Edits to a minibinder against phosphohistidine phosphatase SixA

The target was phosphohistidine phosphatase SixA from an Acidobacteriota bacterium.

Target sequence: MRLYVLRHGIAEDGAGMPDSQRQLTGEGREKLRKVMRQASTAGLQPDFIISSPYVRARQTAAIAVEELGFRGEVSESELLVPYASPHQTWEMLRERRHAAQTLVVGHNPHLSELLCLLTGAHAGAFEMKKAGLACLETFQTGPTPRAMLAWLMTPKSVGA

Starting sequence of the 64-residue minibinder: MEITLEEIAKMKKSLSEISEKIEKKLPSPFAREMFKKLMKKKPEDFTDDEADILLAFEEFGKKL

Predicted structure:
């Protein structure tokens, strides 16, 4: 299974609104489109897209749908919110271990912790930037995962 | 977003007042341990990501 892990794009300040309702900025959307276009060239063509229910993650997933030509339905999961358990997120993902490609959209620190869990890396080994995208190849899809980080893409790395 | 040290301290104070209720209602042991860790951490030691998760806990607490 190939797993793509995407951190939501740059969001507006949340003065006077709930955190879960903060929206992407125009700049955040433009940088995210550039990352998605480069990811498409790099072979991202997901069978499933799963998003955090937070507005900024859903908007990020919607841009991914547009740029990747995704024709399926985006699922939402509370297992991708900022304080979700990486172990529980992995249990959800392994249910789709027969899919060729799964894309998840979420938040730090959860996504950084998920990368550590999947690769066996020490805490702090990864810094997921906003609109950053990691590609992982899974070799072991049991309760104890084993994956290789194939690459990590940032808006800066693609000239965004 | 840039969250100031003063804002972090204010959110921590508000959360500490309802900390038992939050810990009881959080959906997993992982979330509870994360909350406890942040409540022990000095505001000046927070990373930007830790400040963002504090905002998420504040919203969670408001729903209780």
């Amino acid at each position: 299974m190939r797993l793509y892990v995407l951190r939501h794009g740059i969001a507006e300040d949340g003065a006077g609104m709930p955190d879960s309702q903060r929206q992407l900025t125009g700049e955040g959307r433009e940088k995210l489109r550039k990352v998605m276009r480069q990811a498409s060239t790099a072979g991202l063509q997901p069978d499933f897209i799963i998003s955090s229910p937070y507005v900024r993650a859903r908007q990020t997933a919607a841009i991914a749908v547009e740029e990747l030509g995704f024709r399926g339905e985006v699922s939402e999961s509370e297992l991708l919110v900022p304080y979700a358990s990486p172990h529980q997120t992995w249990e959800m993902l392994r249910e789709r271990r027969h899919a060729a490609q799964t894309l998840v959209v979420g938040h730090n620190p959860h996504l950084s912790e998920l990368l550590c869990l999947l690769t066996g890396a020490h805490a702090g080994a990864f810094e997921m930037k906003k609109a950053g995208l990691a590609c992982l190849e899974t070799f072991q899809t049991g309760p104890t995962p084993r994956a290789m980080l194939a690459w990590l893409m940032t808006p800066k790395s693609v000239g965004a | 977003m840039e969250i100031t040290l003063e804002e972090i301290a204010k959110m921590k104070k508000s959360l500490s007042e309802i900390s038992e209720k939050i810990e009881k209602k959080l959906p997993s042991p992982f979330a509870r341990e994360m909350f406890k860790k942040l409540m022990k951490k000095k505001p000046e030691d927070f990373t930007d990501d830790e400040a963002d998760i504090l905002l998420a806990f504040e919203e969670f607490g408001k729903k209780l």

All structures and changes in binding were predicted by a computational model, not measured.

Trial 1 put glutamate in place of both Asp48 and Asp52 in the binder's third helix. Predicted affinity was higher than for the starting design, and the variant became the parent, the design on which further edits were made. Asp48 had made no steady contact, and Asp52 had only grazed the target's Arg7. Glu48 formed a salt bridge with the target's Lys130, and Glu52 with its Arg7, Arg22 and Lys130, although binder Asp49 lost a hydrogen bond to target Asn108. Glutamate's extra methylene probably brought the same negative charge within reach of this basic patch.

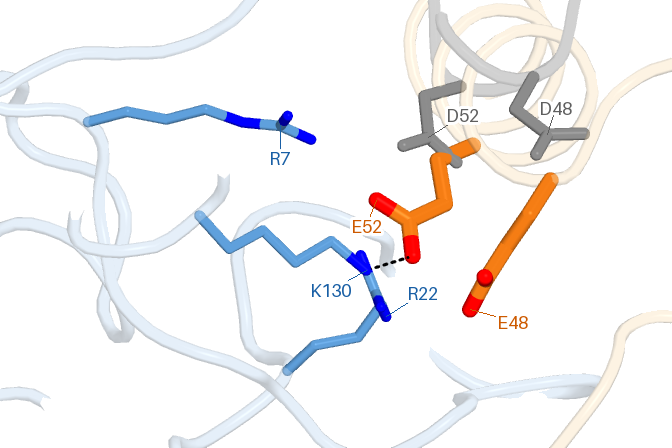
Glutamate in place of Asp48 and Asp52 near target Arg7, Arg22 and Lys130, with old side chains gray, new ones orange and target residues blue. Each close-up shows one of several predicted models, with close polar atoms joined by dashes; a bond that most other predictions lack is treated as absent in the text.

Trial 2 combined lysine in place of Glu2, in the N-terminal loop, with aspartate in place of Glu59, in the third helix. Predicted affinity was lower, so the parent was retained. Glu59 had rested against target Pro18 and Ser20, hydrogen-bonding to Ser20 and to the backbone of Asp19 and Ser20. Asp59 merely lay against Asp19, perhaps too short to make those bonds. Position 2 also lost a backbone hydrogen bond to target Asp13, and binder Glu48 its salt bridge, so the cause was not isolated.

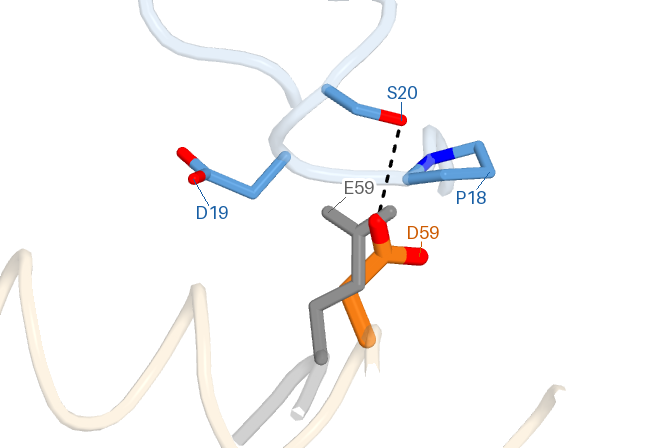
Aspartate in place of Glu59, with target Pro18, Asp19 and Ser20.

Trial 3 introduced lysine in place of Glu2, valine in place of the neighboring Ile3, and isoleucine in place of Ala51 in the third helix. This variant had higher predicted affinity and became the parent. Here Lys2 kept the backbone hydrogen bond to target Asp13, Val3 gave up a faint contact with that residue, and position 51 had no steady partner before or after. These contacts did not explain the gain.

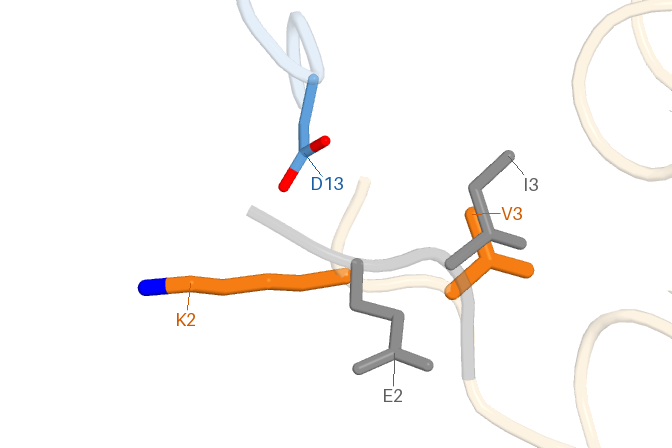
Lysine in place of Glu2 and valine in place of Ile3, with target Asp13.

Trial 4 put phenylalanine in place of Asp49 and histidine in place of Glu59, both in the third helix. Predicted affinity was far lower, and neither edit was kept. In the parent, Asp49 formed a salt bridge with target Arg7, while Glu59 bonded to target Asp19 and Ser20. The variant could not be placed reliably on the target, plausibly because two acidic anchors had gone at once.

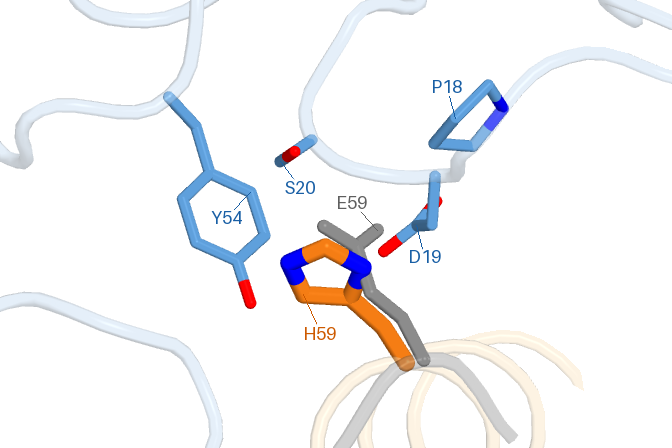
Histidine in place of Glu59, with target Pro18, Asp19, Ser20 and Tyr54.

In trial 5, histidine in place of Leu55 in the third helix gave lower predicted affinity and was discarded. Both side chains lay against target Asp19, so the contacts offered no clear reason. Histidine can hydrogen-bond to a carboxylate, but no such bond appeared.

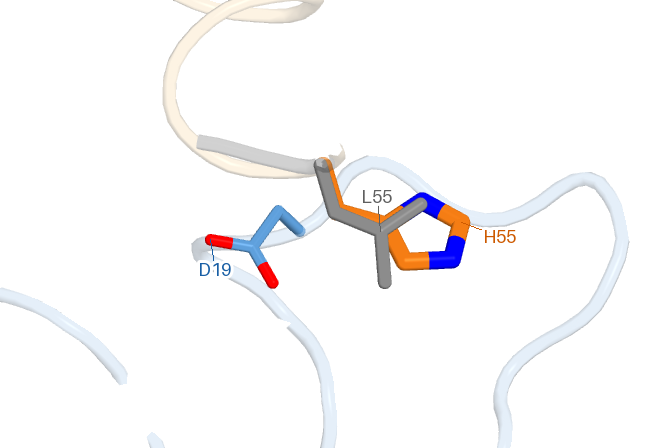
Histidine in place of Leu55, with target Asp19.

Trial 6 put glycine in place of Ser28, in the loop before the second helix. Predicted affinity was higher, and the edit was carried forward. The serine had leaned on target Ser85, whereas the glycine had no lasting contact. However, binder Phe30 gained packing against target Pro86 and His110, and binder Ile53 against target Pro82. A smaller, more flexible loop residue may have let these hydrophobic groups settle closer.

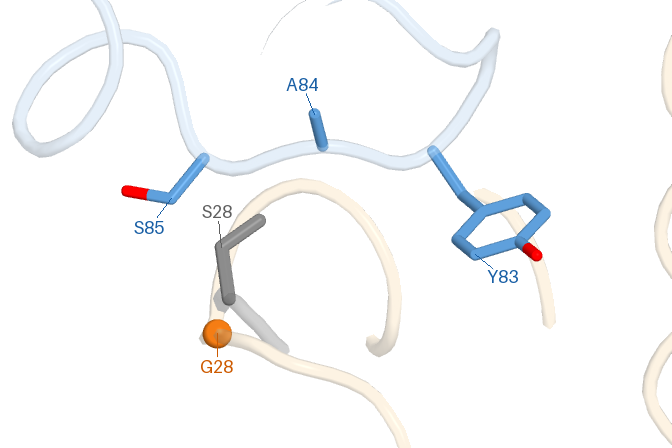
Glycine in place of Ser28, with target Tyr83, Ala84 and Ser85.

Trial 7 tested phenylalanine in place of Leu26 in the same loop. With higher predicted affinity, the variant became the parent. Leu26 had brushed target Tyr83, and Phe26 itself made no consistent contact with the target. The effect appeared to be indirect: binder Pro27 gained a backbone hydrogen bond to target Gln88, and binder Phe30 and Phe57 gained packing against Tyr83. The larger ring may have adjusted how the loop and adjoining helices sat.

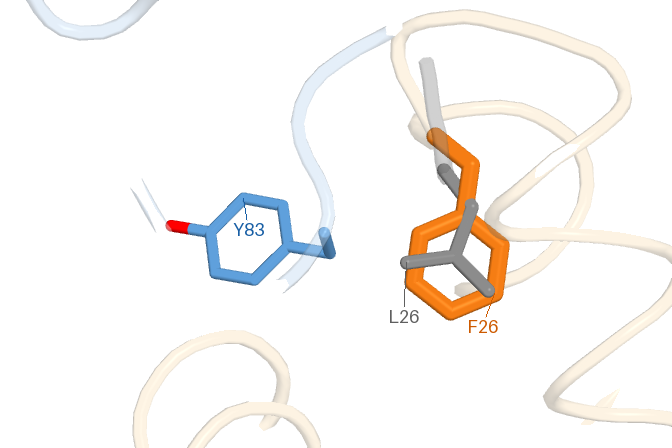
Phenylalanine in place of Leu26, with target Tyr83.

Trial 8 put tyrosine in place of Phe57 in the third helix. Predicted affinity was much lower, and the parent stood. Phe57 had packed against target Tyr83, but Tyr57 held no steady contact. Binder Pro27 also lost its bond to target Gln88, and binder Glu48 its bridge to target Lys130. The added hydroxyl may have lacked either room or a polar partner.

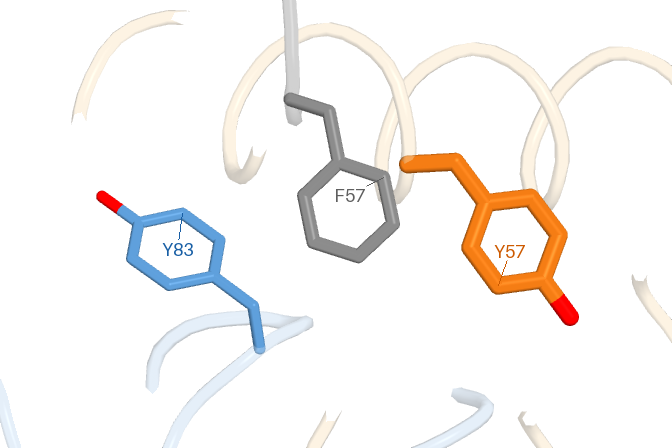
Tyrosine in place of Phe57, with target Tyr83.

Trial 9 used lysine in place of both Pro27, in the loop, and Phe60, in the third helix. The pair gave lower predicted affinity and was dropped. Lys27 preserved the backbone bond to target Gln88 but not proline's packing against target Tyr83 and Ala84. Lys60 still lay against Tyr83, while binder Phe30 lost that contact and binder Glu48 lost its salt bridge. Poorer nonpolar cover around Tyr83 was a possible cause, though the two edits were not separated.

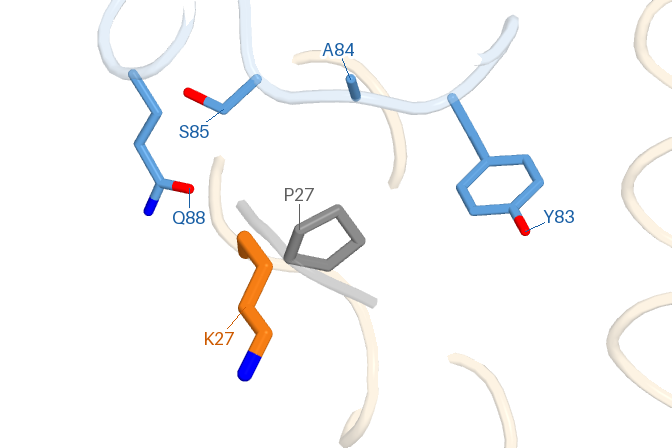
Lysine in place of Pro27, with target Tyr83, Ala84, Ser85 and Gln88.

In trial 10, the binder carried glutamine in place of Glu52. Its predicted affinity was lower than the parent's, and the glutamate stayed. Salt bridges to target Arg7 and Lys130 gave way to marginal contacts with target Asp19, Arg22 and Arg56, and binder Pro27 lost its backbone bond. Because glutamine is about the size of glutamate but neutral, the result suggested that length without negative charge was insufficient here.

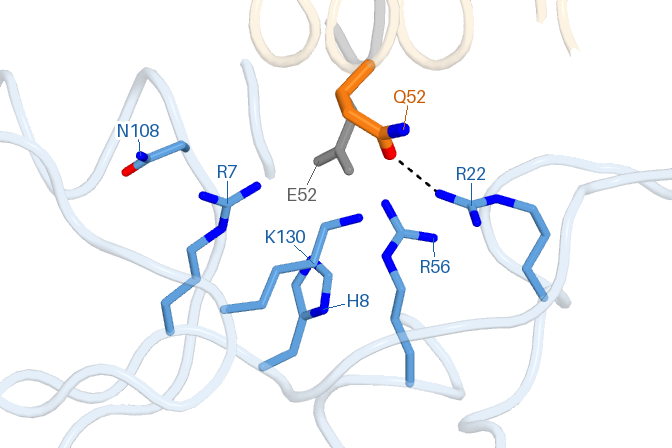
Glutamine in place of Glu52, with target Arg7, His8, Arg22, Arg56, Asn108 and Lys130.

Trial 11 combined tyrosine in place of Lys2, glutamine in place of Glu52 and arginine in place of Glu59. Predicted affinity was far lower, and all three were discarded. The parent's residues had engaged target Asp13, the Arg7 and Lys130 pair, and the Asp19 and Ser20 pair, respectively. The variant's position was too uncertain for new contacts to be read. Removal of both carboxylates was a likely contributor.

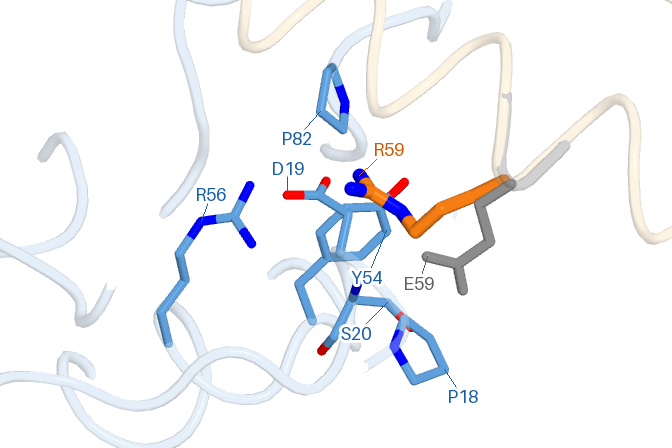
Arginine in place of Glu59, with the variant laid onto the parent's pose near target Pro18, Asp19, Ser20, Tyr54, Arg56 and Pro82.

Trial 12 put threonine in place of Glu52 and lysine in place of Glu59. The result was much lower predicted affinity, leaving the parent unchanged. No dependable binding arrangement emerged. Short, neutral threonine could not reproduce the salt bridges to target Arg7 and Lys130, and a lysine side chain cannot accept hydrogen bonds from the target's backbone. Either loss may have contributed.

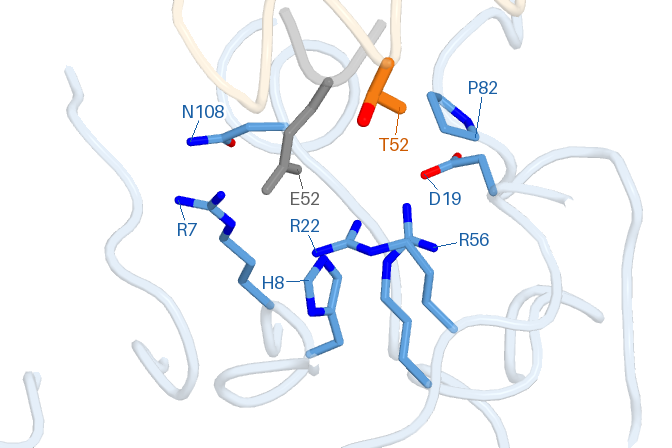
Threonine in place of Glu52, with target residues including Arg7, Arg22, Arg56 and Asn108.

Trial 13 tested asparagine in place of Ile53 in the third helix. Predicted affinity was far lower, so isoleucine was retained. Ile53 had nestled against target Pro82, Tyr83 and Pro109, whereas Asn53 only skimmed the two prolines and target Asn108. Binder Met34 gained contact with Tyr83, but binder Asp49 lost the packing and hydrogen bond it had with Asn108 in this parent, and binder Pro27 lost its backbone bond. A polar amide seemed poorly matched to a surface built from proline and tyrosine rings.

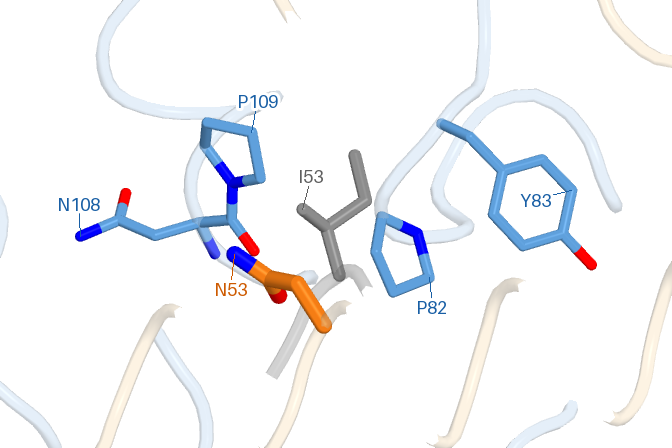
Asparagine in place of Ile53, with target Pro82, Tyr83, Asn108 and Pro109.

Trial 14 introduced glutamate in place of Asp49, lysine in place of Glu52 and asparagine in place of Phe60. This set had much lower predicted affinity and was not kept. Asp49 and Glu52 had between them engaged target Arg7, Asn108 and Lys130, and Phe60 had rested on target Tyr83. The model gave no trustworthy placement for the variant. Lys52 may have been repelled by the basic patch, but its share of the loss was unknown.

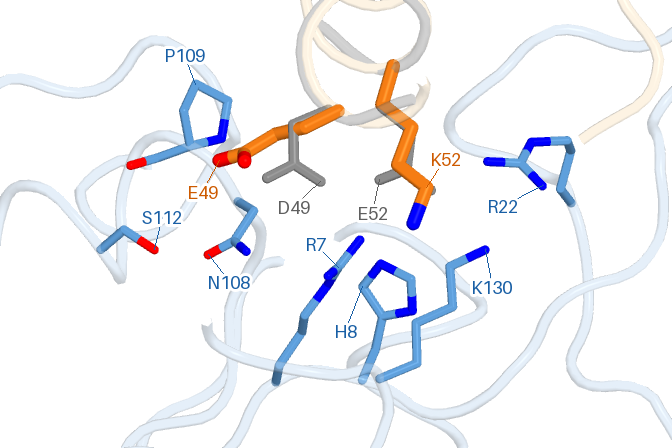
Lysine in place of Glu52 and glutamate in place of Asp49, with the variant laid onto the parent's pose near target residues including Arg7, Arg22, Asn108 and Lys130.

Trial 15 paired glutamate in place of Phe30, in the second helix, with leucine in place of Phe60. Predicted affinity was far lower, and the parent remained. Phe30 had spanned target Tyr83, Pro86, Pro109, His110 and Glu113, of which Glu30 retained only Glu113. Leu60 scarcely reached Tyr83. Elsewhere, binder Asp49 came near the like-charged target Glu127, and binder Glu59 packed against target Asp19. The loss of aromatic packing probably accounted for much of the decline.

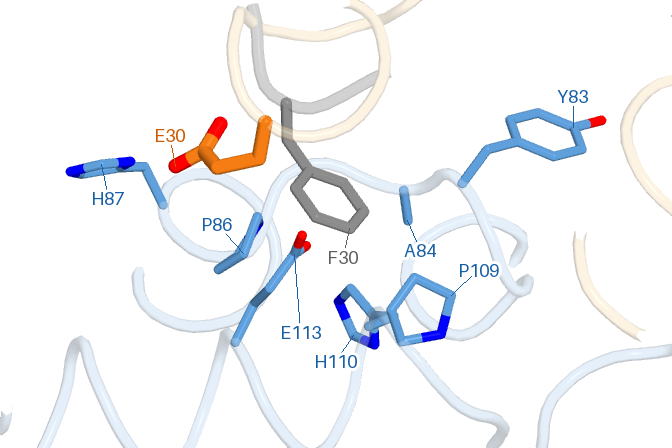
Glutamate in place of Phe30, with target residues including Tyr83, Pro86, Pro109, His110 and Glu113.

In trial 16, aspartate in place of Phe30 gave much lower predicted affinity and was discarded. Asp30 kept contact with only target Pro86 and Glu113, setting its negative charge beside that of the glutamate. Binder Phe26 picked up contact with target Tyr83, but binder Pro27 and Asp49 lost their bonds to target Gln88 and Asn108, respectively. This single edit supported the inference that the site suited a broad nonpolar ring over an acid.

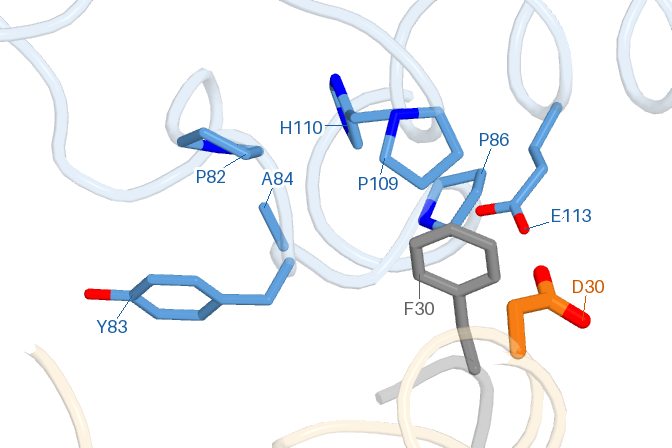
Aspartate in place of Phe30, with target residues including Tyr83, Pro86, Pro109, His110 and Glu113.

Trial 17 tested arginine in place of Glu59 on its own. Predicted affinity was far lower, and the edit was not adopted. The hydrogen bonds to target Asp19 and Ser20 vanished, and the binder shifted, with Arg59 lying against target Tyr83. Binder Phe26 now met target Tyr83 and Pro109, and binder Pro27 met target Ser85 while losing its backbone bond. Binder Phe30 came away from target Tyr83 and Pro86. Although the nearby Asp19 might have seemed to invite a positive charge, glutamate's ability to accept hydrogen bonds apparently mattered more.

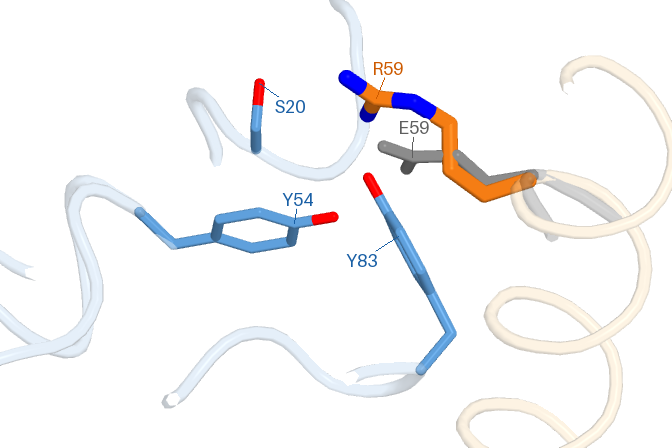
Arginine in place of Glu59, with the parent laid onto the variant's pose near target Ser20, Tyr54 and Tyr83.

The best design overall came from trial 7 and carried Lys2, Val3, Phe26, Gly28, Glu48, Ile51 and Glu52. Its predicted affinity was far higher than that of the starting design, and its interface was modelled with confidence.

Final sequence: MKVTLEEIAKMKKSLSEISEKIEKKFPGPFAREMFKKLMKKKPEDFTEDEIEILLAFEEFGKKL

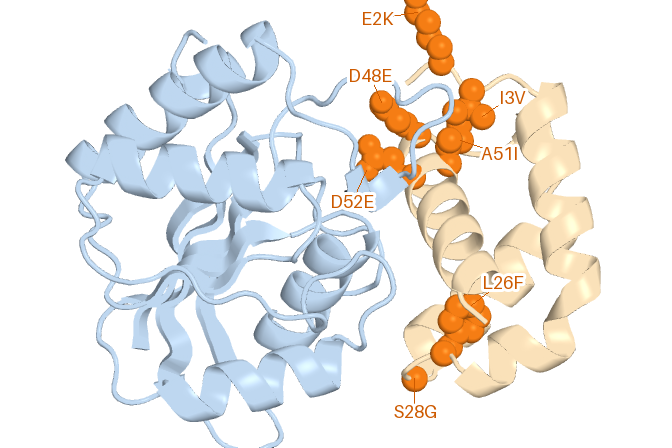
The final complex, with the target pale blue, the binder pale orange and side chains that differ from the start as orange spheres.

Taken together, the predictions favored a binder with a hydrophobic center and two acidic anchoring sites. At the center, binder Pro27, Phe30, Ala31, Ile53, Ala56, Phe57 and Phe60 gathered around target Tyr83, with binder Met34 against target Pro109. Single edits supported a large nonpolar ring at position 30, an aliphatic side chain at 53 and a ring without a hydroxyl at 57. Glycine at 28 and phenylalanine at 26 were also favored, apparently for improving other residues' contacts.

At one anchoring site, the predictions favored binder Glu48, Asp49 and Glu52 facing target Arg7, Asn108 and Lys130, with the clearest evidence for negative charge at 52. At the other, they favored binder Glu59, long enough to accept hydrogen bonds from target Asp19 and Ser20. They weighed against shortening, neutralizing or reversing the charge of the glutamates at 52 and 59, against histidine in place of Leu55, and against polar or charged side chains in the cluster around target Tyr83.